Student: The target is a carbonic anhydrase from an unclassified Planctomycetota bacterium: MNVYEVIPRVSPEAIVVYCCDPRFQTAFGPFVESELGLKKGQYVPLVVAGGAGVLANPDRLPNEFEFLKNRFELFHEHFASIRRLVLINHEDCVYYKTLAGKIPALEEYAAEPCHWPREDLTRIAQTFDRLLSHLGWGVELYYAGFTNGDRSQVAFDRIRV

The starting minibinder, our first template, is: GFDEPAYVARTTRKFAEALREFARNDGPPEQVPLLFAFADAVERGDLDEIASIIRALRAAGASRSDLWLYRGQYRFIRSN

Here is the predicted structure of the unmutated complex.
């Protein structure tokens, strides 16, 4: 019988949202833990397709927005220790490419699909401030972009708004 | 779809009621009148009054965690 250790009592300081894209999992974890200083048990990982982009369109994609909003509300009630919301988008996101092809109301994504995962972070911050600021969290925004043409490495850029 | 005005109204009411419940059950005596006034100001959306009451709650010893939440509610109302 194999046993696995857990952390039986936790007070996470952050929620961290990033995409489930398998290519980026080797970067997201180390970035969060080494550069942001959030160790396992110190944050709630919310790993969903599209990452923070799920929040960008409450009017045009209300079910997407409401799904993540309901998770934020759940964790707000359960973990009073949370102070930070860390939102990470990345280059070459399949969620954005899928939206560009399927939802006519999001035609701007089809016109410039490579730019919108980064550009949306400003809209996401504005949406959070308008609709979710009552949660009392500080919002941090990061974009993971490829550092060269072979797409084997990413760097994280902090987006200030 | 997502009914933003209904959501904003519901969220505001839930916050005001949570303040009143805290005031009734666990509020430090020096904060209680301010907590009830805060709940009423939140429901009216009176931003100047909200900001003034938050300052008074800080002066009355409200915790850093509580002040973060109160200031978040101020921003929420300011935006809506």
């Amino acid at each position: 019988m194999n046993v696995y250790e857990v952390i039986p009592r936790v007070s996470p300081e952050a929620i961290v949202v990033y995409c489930c894209d398998p290519r980026f999992q080797t970067a997201f974890g180390p970035f969060v833990e080494s550069e942001l200083g959030l160790k396992k048990g110190q944050y709630v990982p919310l790993v969903v397709a599209g990452g923070a982009g799920v929040l960008a369109n409450p009017d045009r994609l209300p079910n997407e927005f409401e799904f993540l909003k309901n998770r934020f509300e759940l964790f707000h009630e359960h973990f009073a220790s949370i102070r930070r919301l860390v939102l990470i988008n990345h280059e070459d996101c399949v969620y954005y490419k899928t939206l560009a092809g399927k939802i006519p109301a999001l035609e701007e994504y089809a016109a410039e699909p490579c730019h919108w995962p980064r550009e949306d972070l400003t809209r996401i911050a504005q949406t959070f401030d308008r609709l979710l600021s009552h949660l009392g969290w500080g919002v941090e925004l990061y974009y993971a972009g490829f550092t060269n043409g072979d797409r084997s490495q990413v760097a994280f850029d902090r987006i200030r708004v | 779809g997502f009914d933003e005005p209904a959501y904003v109204a519901r969220t505001t009411r839930k916050f005001a009621e949570a303040l009143r419940e805290f005031a009734r059950n666990d509020g430090p005596p020096e904060q209680v009148p301010l907590l009830f006034a805060f709940a009423d100001a939140v429901e009216r959306g009176d931003l100047d009054e909200i900001a003034s009451i938050i300052r008074a709650l800080r002066a009355a010893g409200a915790s850093r965690s509580d002040l973060w939440l109160y200031r978040g509610q101020y921003r929420f109302i300011r935006s809506n």

Where does it sit?

Tutor: Against target helices bearing P62, F65, K69 and D129 through L135, and loops bearing P58, A80 and R83. All structures and binding outcomes here are computed, not measured.

Student: Is the G1L and F76M variant predicted to bind weaker than the template, or stronger?

Tutor: Much weaker, most likely, with no reliable pose. G1 only grazes target P62, but F76, in binder helix 4, rests on target L131 and H134. Flexible methionine may fit there poorly, though either edit could be responsible.

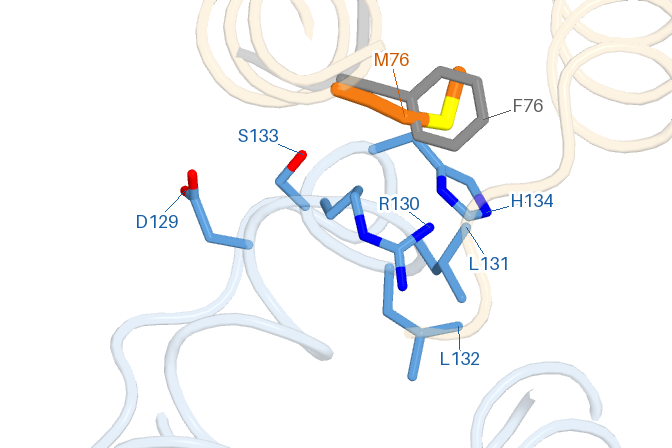
F76M overlaid on the template's pose near target L131 and H134, with old side chains gray, new ones orange and target residues blue. Dashes in these pictures mark polar contacts in a single prediction; the description keeps to bonds found in a majority of the models.

Student: After F2E and Y7K, is it expected to bind more or less avidly?

Tutor: Far less, the models suggest, and no dependable pose emerges. F2, in the opening loop, lies against target F65, E66 and K69; Y7, in helix 1, against target K69 and L131. Charged replacements probably suit these largely nonpolar contacts badly.

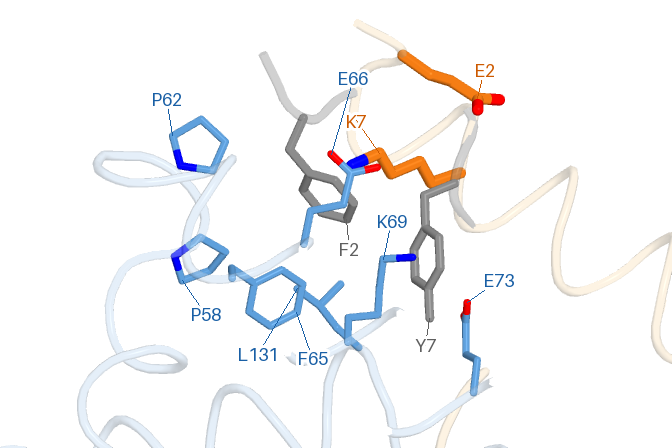
F2E and Y7K overlaid on the template's pose near target F65, K69 and L131.

Student: Do W68R and S79A reduce predicted binding?

Tutor: No, they are predicted to increase it, and both enter the template. In helix 4, R68 lies against target R83 as tryptophan did. A79 gives up serine's hydrogen bond to target D129 but still touches R130. The contacts don't explain the gain.

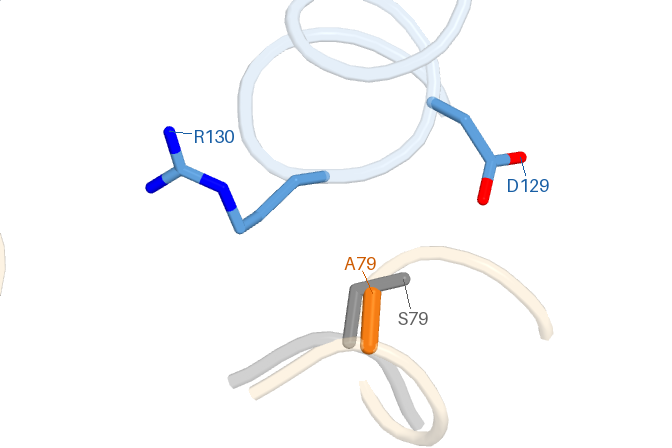
S79A beside target D129 and R130.

Student: Would E4D and Q73L be expected to raise or lower binding?

Tutor: Lower it sharply, most likely. In helix 1, E4 forms a salt bridge with target R130 and touches L131. Aspartate loses both, perhaps because it is too short. Binder position 73 skims target S133 and H134 either way, and a new bridge from binder K14 to target E77 doesn't compensate.

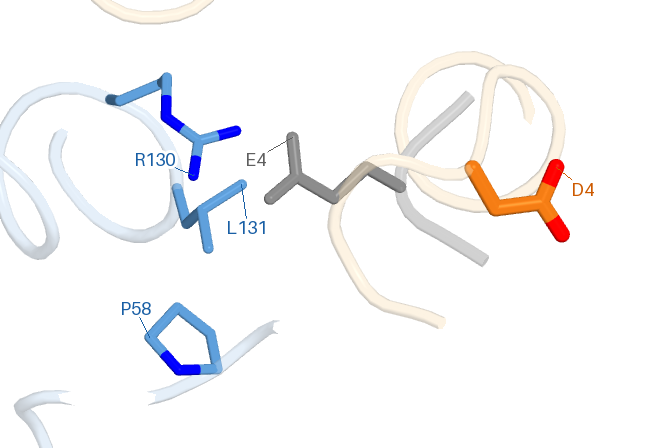
E4D near target R130 and L131.

Student: Are F2G and E4I predicted to make it a weaker binder?

Tutor: Yes, far weaker in the prediction. Glycine gives up the ring's packing on target P58, F65 and E66. Isoleucine still meets target L131 but has no charge to pair with R130.

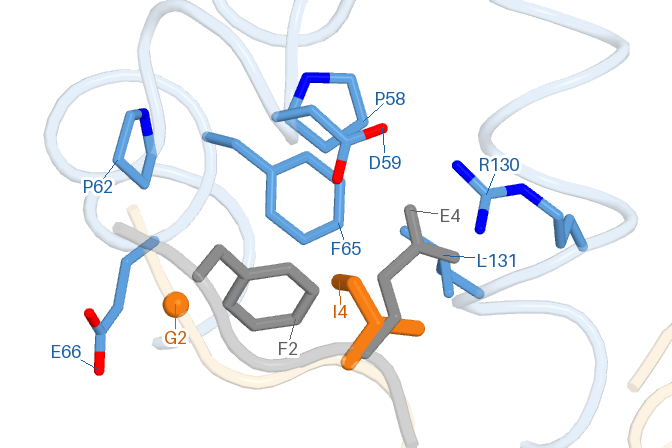
F2G and E4I near target P58, F65, R130 and L131.

Student: Does the S65R and F76L variant show enhanced computed affinity?

Tutor: Yes, enhanced in the model, so both are kept. In helix 4, S65 scarcely reaches target A80, whereas the longer arginine packs there and hydrogen-bonds to its backbone. L76 preserves the contacts with target L131, S133 and H134. Binder R68 and G72 also gain hydrogen bonds to target G136 and S133, respectively. Neither edit is tested alone.

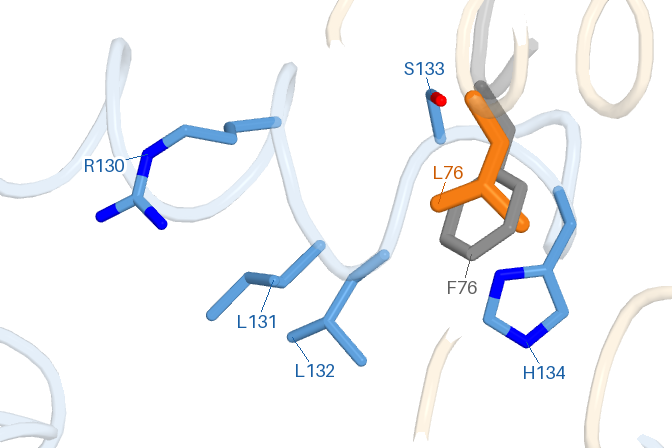
F76L beside target L131, S133 and H134.

Student: With R68K and L69M, would modelled binding be weaker or stronger?

Tutor: Much weaker, the prediction says. R68 hydrogen-bonds to the backbone of target I82 and G136 and leans on R83; lysine merely rests on G136. Arginine's branched tip may matter more than its charge. Binder position 69 stays marginal, while F2 slips off target K69 and L131.

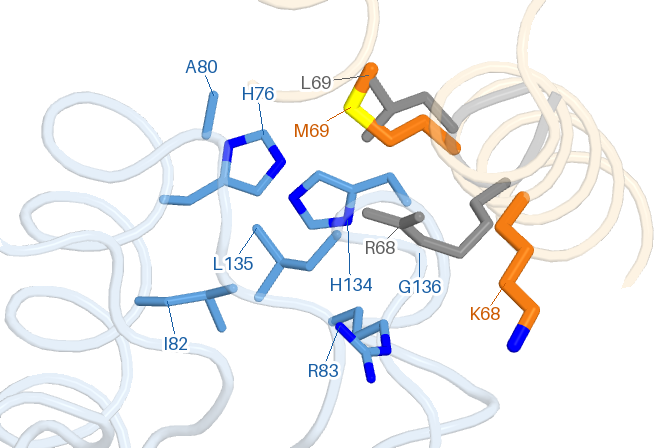
R68K and L69M near target H76, I82, R83 and G136.

Student: After R65N and G72Y, is predicted binding more or less avid?

Tutor: Far less avid, it seems; the model finds no convincing pose. G72 brings helix 4's backbone within hydrogen-bonding distance of target S133 and H134, probably leaving no room for tyrosine. Asparagine may also fall short of target A80.

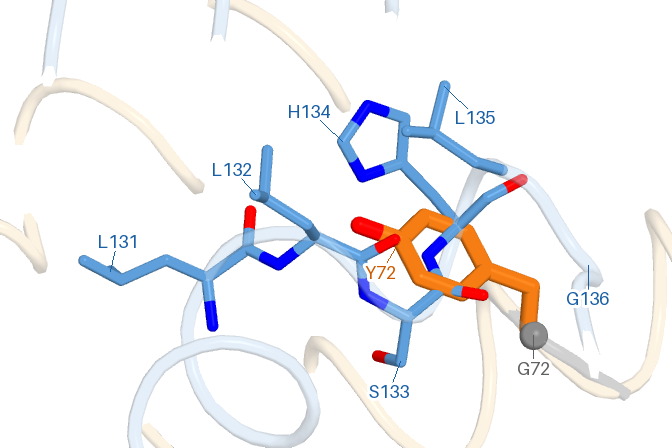
G72Y overlaid on the template's pose near target S133 and H134.

Student: Are F2D and V8A expected to reduce binding?

Tutor: Yes, heavily by prediction, leaving the pose uncertain. V8 in helix 1 only brushes target L131, while F2 now nestles among target P58, P62, F65, E66, K69 and L131. A small acid in that mostly greasy hollow is the likelier cause.

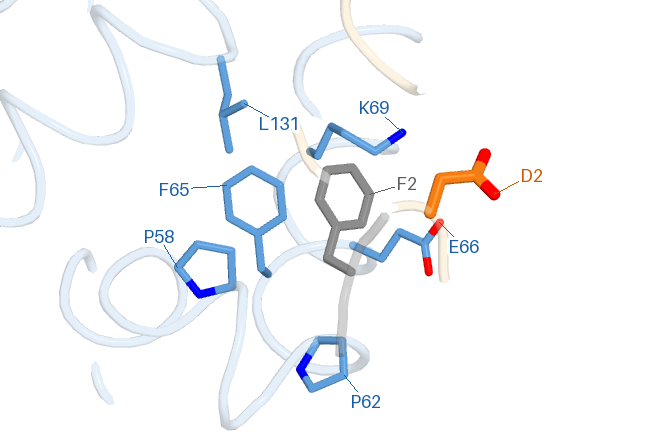
F2D overlaid on the template's pose near target P58, P62 and F65.

Student: Are F2L and Y7S predicted to raise or lower binding?

Tutor: Lower it greatly, most likely, with no trustworthy pose. Leucine is nonpolar but lacks F2's flat ring. Serine is probably too small to reproduce Y7's packing or its hydrogen bond to the backbone of target L131. Either loss might suffice.

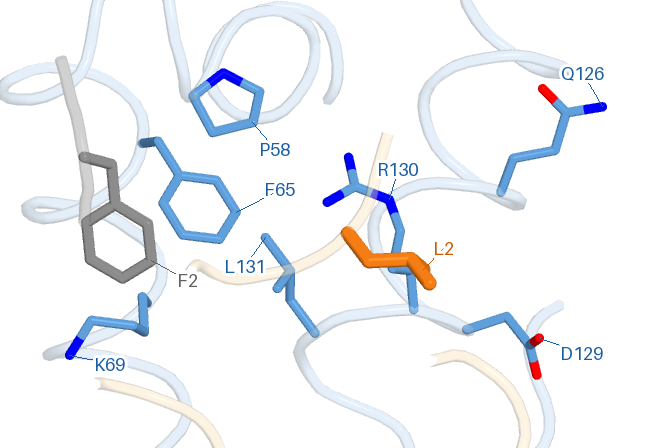
F2L overlaid on the template's pose near target P58, F65 and L131.

Student: Are R64K and Q73W expected to make it a weaker binder?

Tutor: No, a stronger one is predicted, and both join the template. In helix 4, position 64 has no lasting target contact either way. W73 settles against target H134, which glutamine hardly reaches. That ring-to-ring packing plausibly helps, although binder R68 loses its bond to target G136.

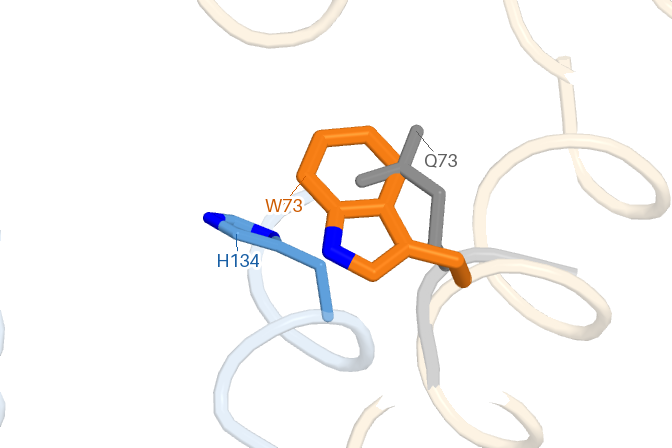
Q73W beside target H134.

Student: Do L76T and N80D enhance predicted affinity?

Tutor: No, computed affinity is greatly diminished. Threonine hydrogen-bonds to the backbone of target S133 and H134 but abandons L131, as does binder Y7. At the binder's tail, N80 hydrogen-bonds to the backbone of target R130; aspartate loses this, perhaps because its side chain cannot donate a hydrogen bond.

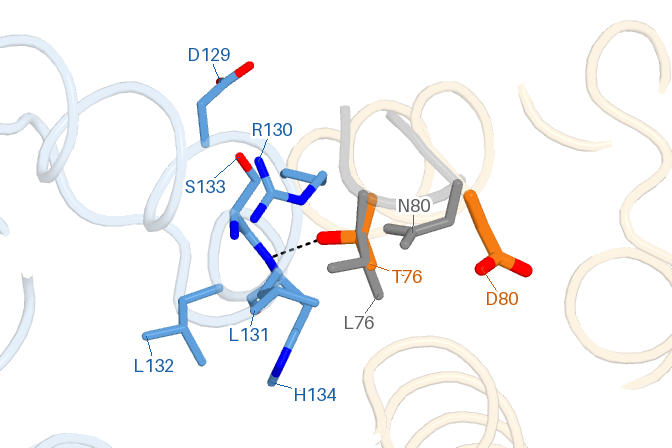
L76T and N80D near target R130, L131 and H134.

Student: Would the Y7E and W73L variant be expected to bind weaker or stronger?

Tutor: Much weaker, most likely, and its placement is unresolved. The edits remove the rings covering target K69, L131 and H134. Glutamate could in principle pair with K69, but presumably cannot replace that packing.

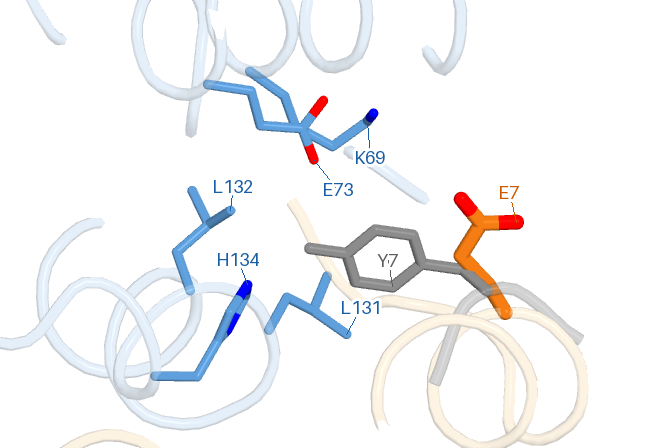
Y7E overlaid on the template's pose near target K69 and L131.

Student: After R68P and L76S, is it predicted to bind more or less avidly?

Tutor: Far less avidly, the model indicates. Proline loses the contact with target R83 and may distort helix 4. Serine hydrogen-bonds to the backbone of target R130 but leaves leucine's place on L131 and H134 unfilled.

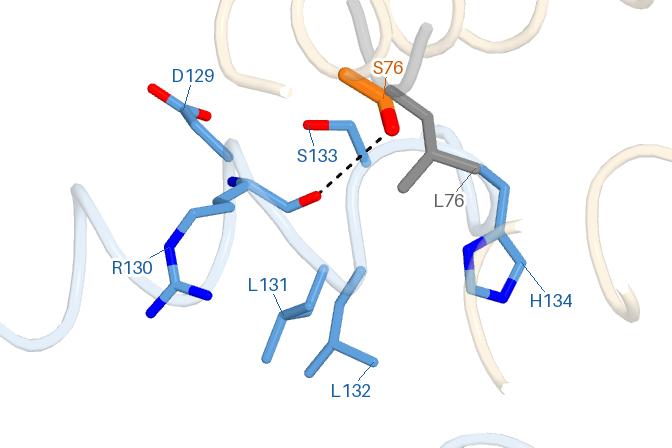
L76S near target R130, L131 and H134.

Student: Do G1L and E4Y reduce modelled binding?

Tutor: Yes, the predicted drop is large. L1 finds no stable partner. Y4 touches target D59, R130 and L131 and hydrogen-bonds to D59, but the salt bridge is gone, and binder F2 loses its backbone bond to target P58. The new contacts apparently cannot repay that.

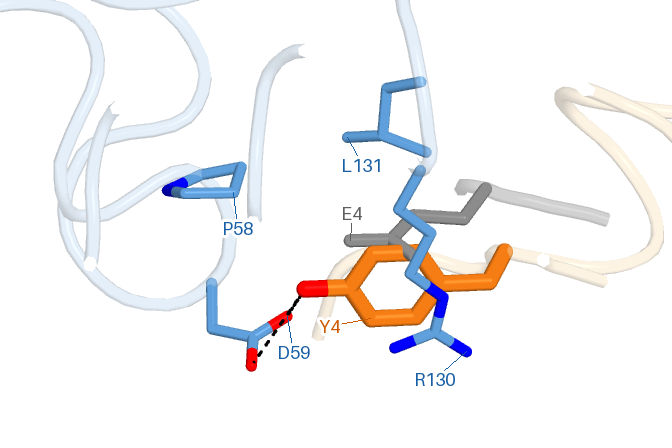
E4Y near target D59, R130 and L131.

Student: Would T11S and W73Q be expected to raise or lower binding?

Tutor: Lower it, most likely. In helix 1, S11 still touches target H134 as threonine does, but Q73 hardly reaches it, and binder Y7 shifts from target L131 to E73. This fits a role for tryptophan, though the serine may contribute.

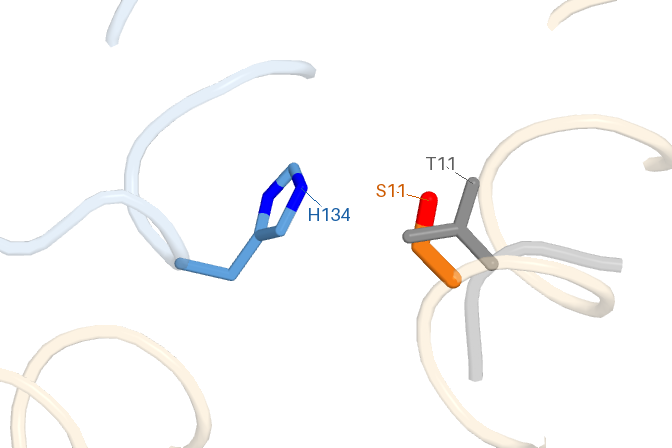
T11S beside target H134.

Student: Which design is best overall?

Tutor: The template carrying R64K, S65R, W68R, Q73W, F76L and S79A. It has a confidently modelled interface and far better predicted binding than the start: GFDEPAYVARTTRKFAEALREFARNDGPPEQVPLLFAFADAVERGDLDEIASIIRALRAAGASKRDLRLYRGWYRLIRAN

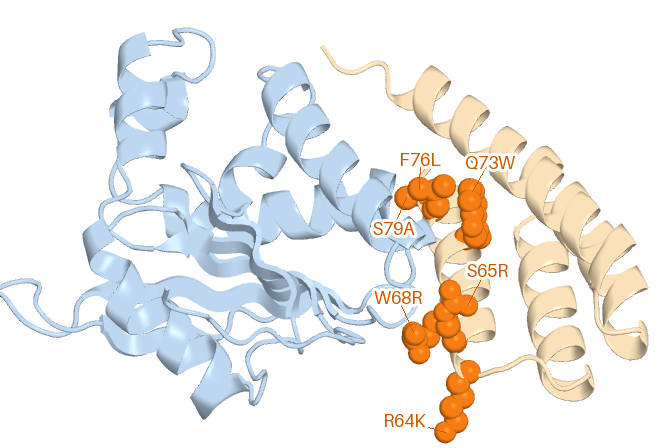
The final complex, with the target pale blue, the binder pale orange and side chains changed from the start as orange spheres.

Student: What does this target want from a binder?

Tutor: The predictions favor nonpolar packing edged with polar contacts. They prefer aromatic F2 among target P58, P62 and F65, with Y7 and a sizeable hydrophobe, L76, on target L131. Binder T11, W73 and L76 surround target H134, while tiny G72 lets the backbone approach S133.

At the edges, they favor E4's long acid for target R130, N80 for that residue's backbone, and binder arginines 65 and 68 by target A80 and R83.

They argue against charged or smaller residues at binder positions 2 and 7, small polar ones at 76, bulk at 72, lysine or proline at 68, and losing E4's salt bridge. Since edits come in pairs, each individual preference remains an inference.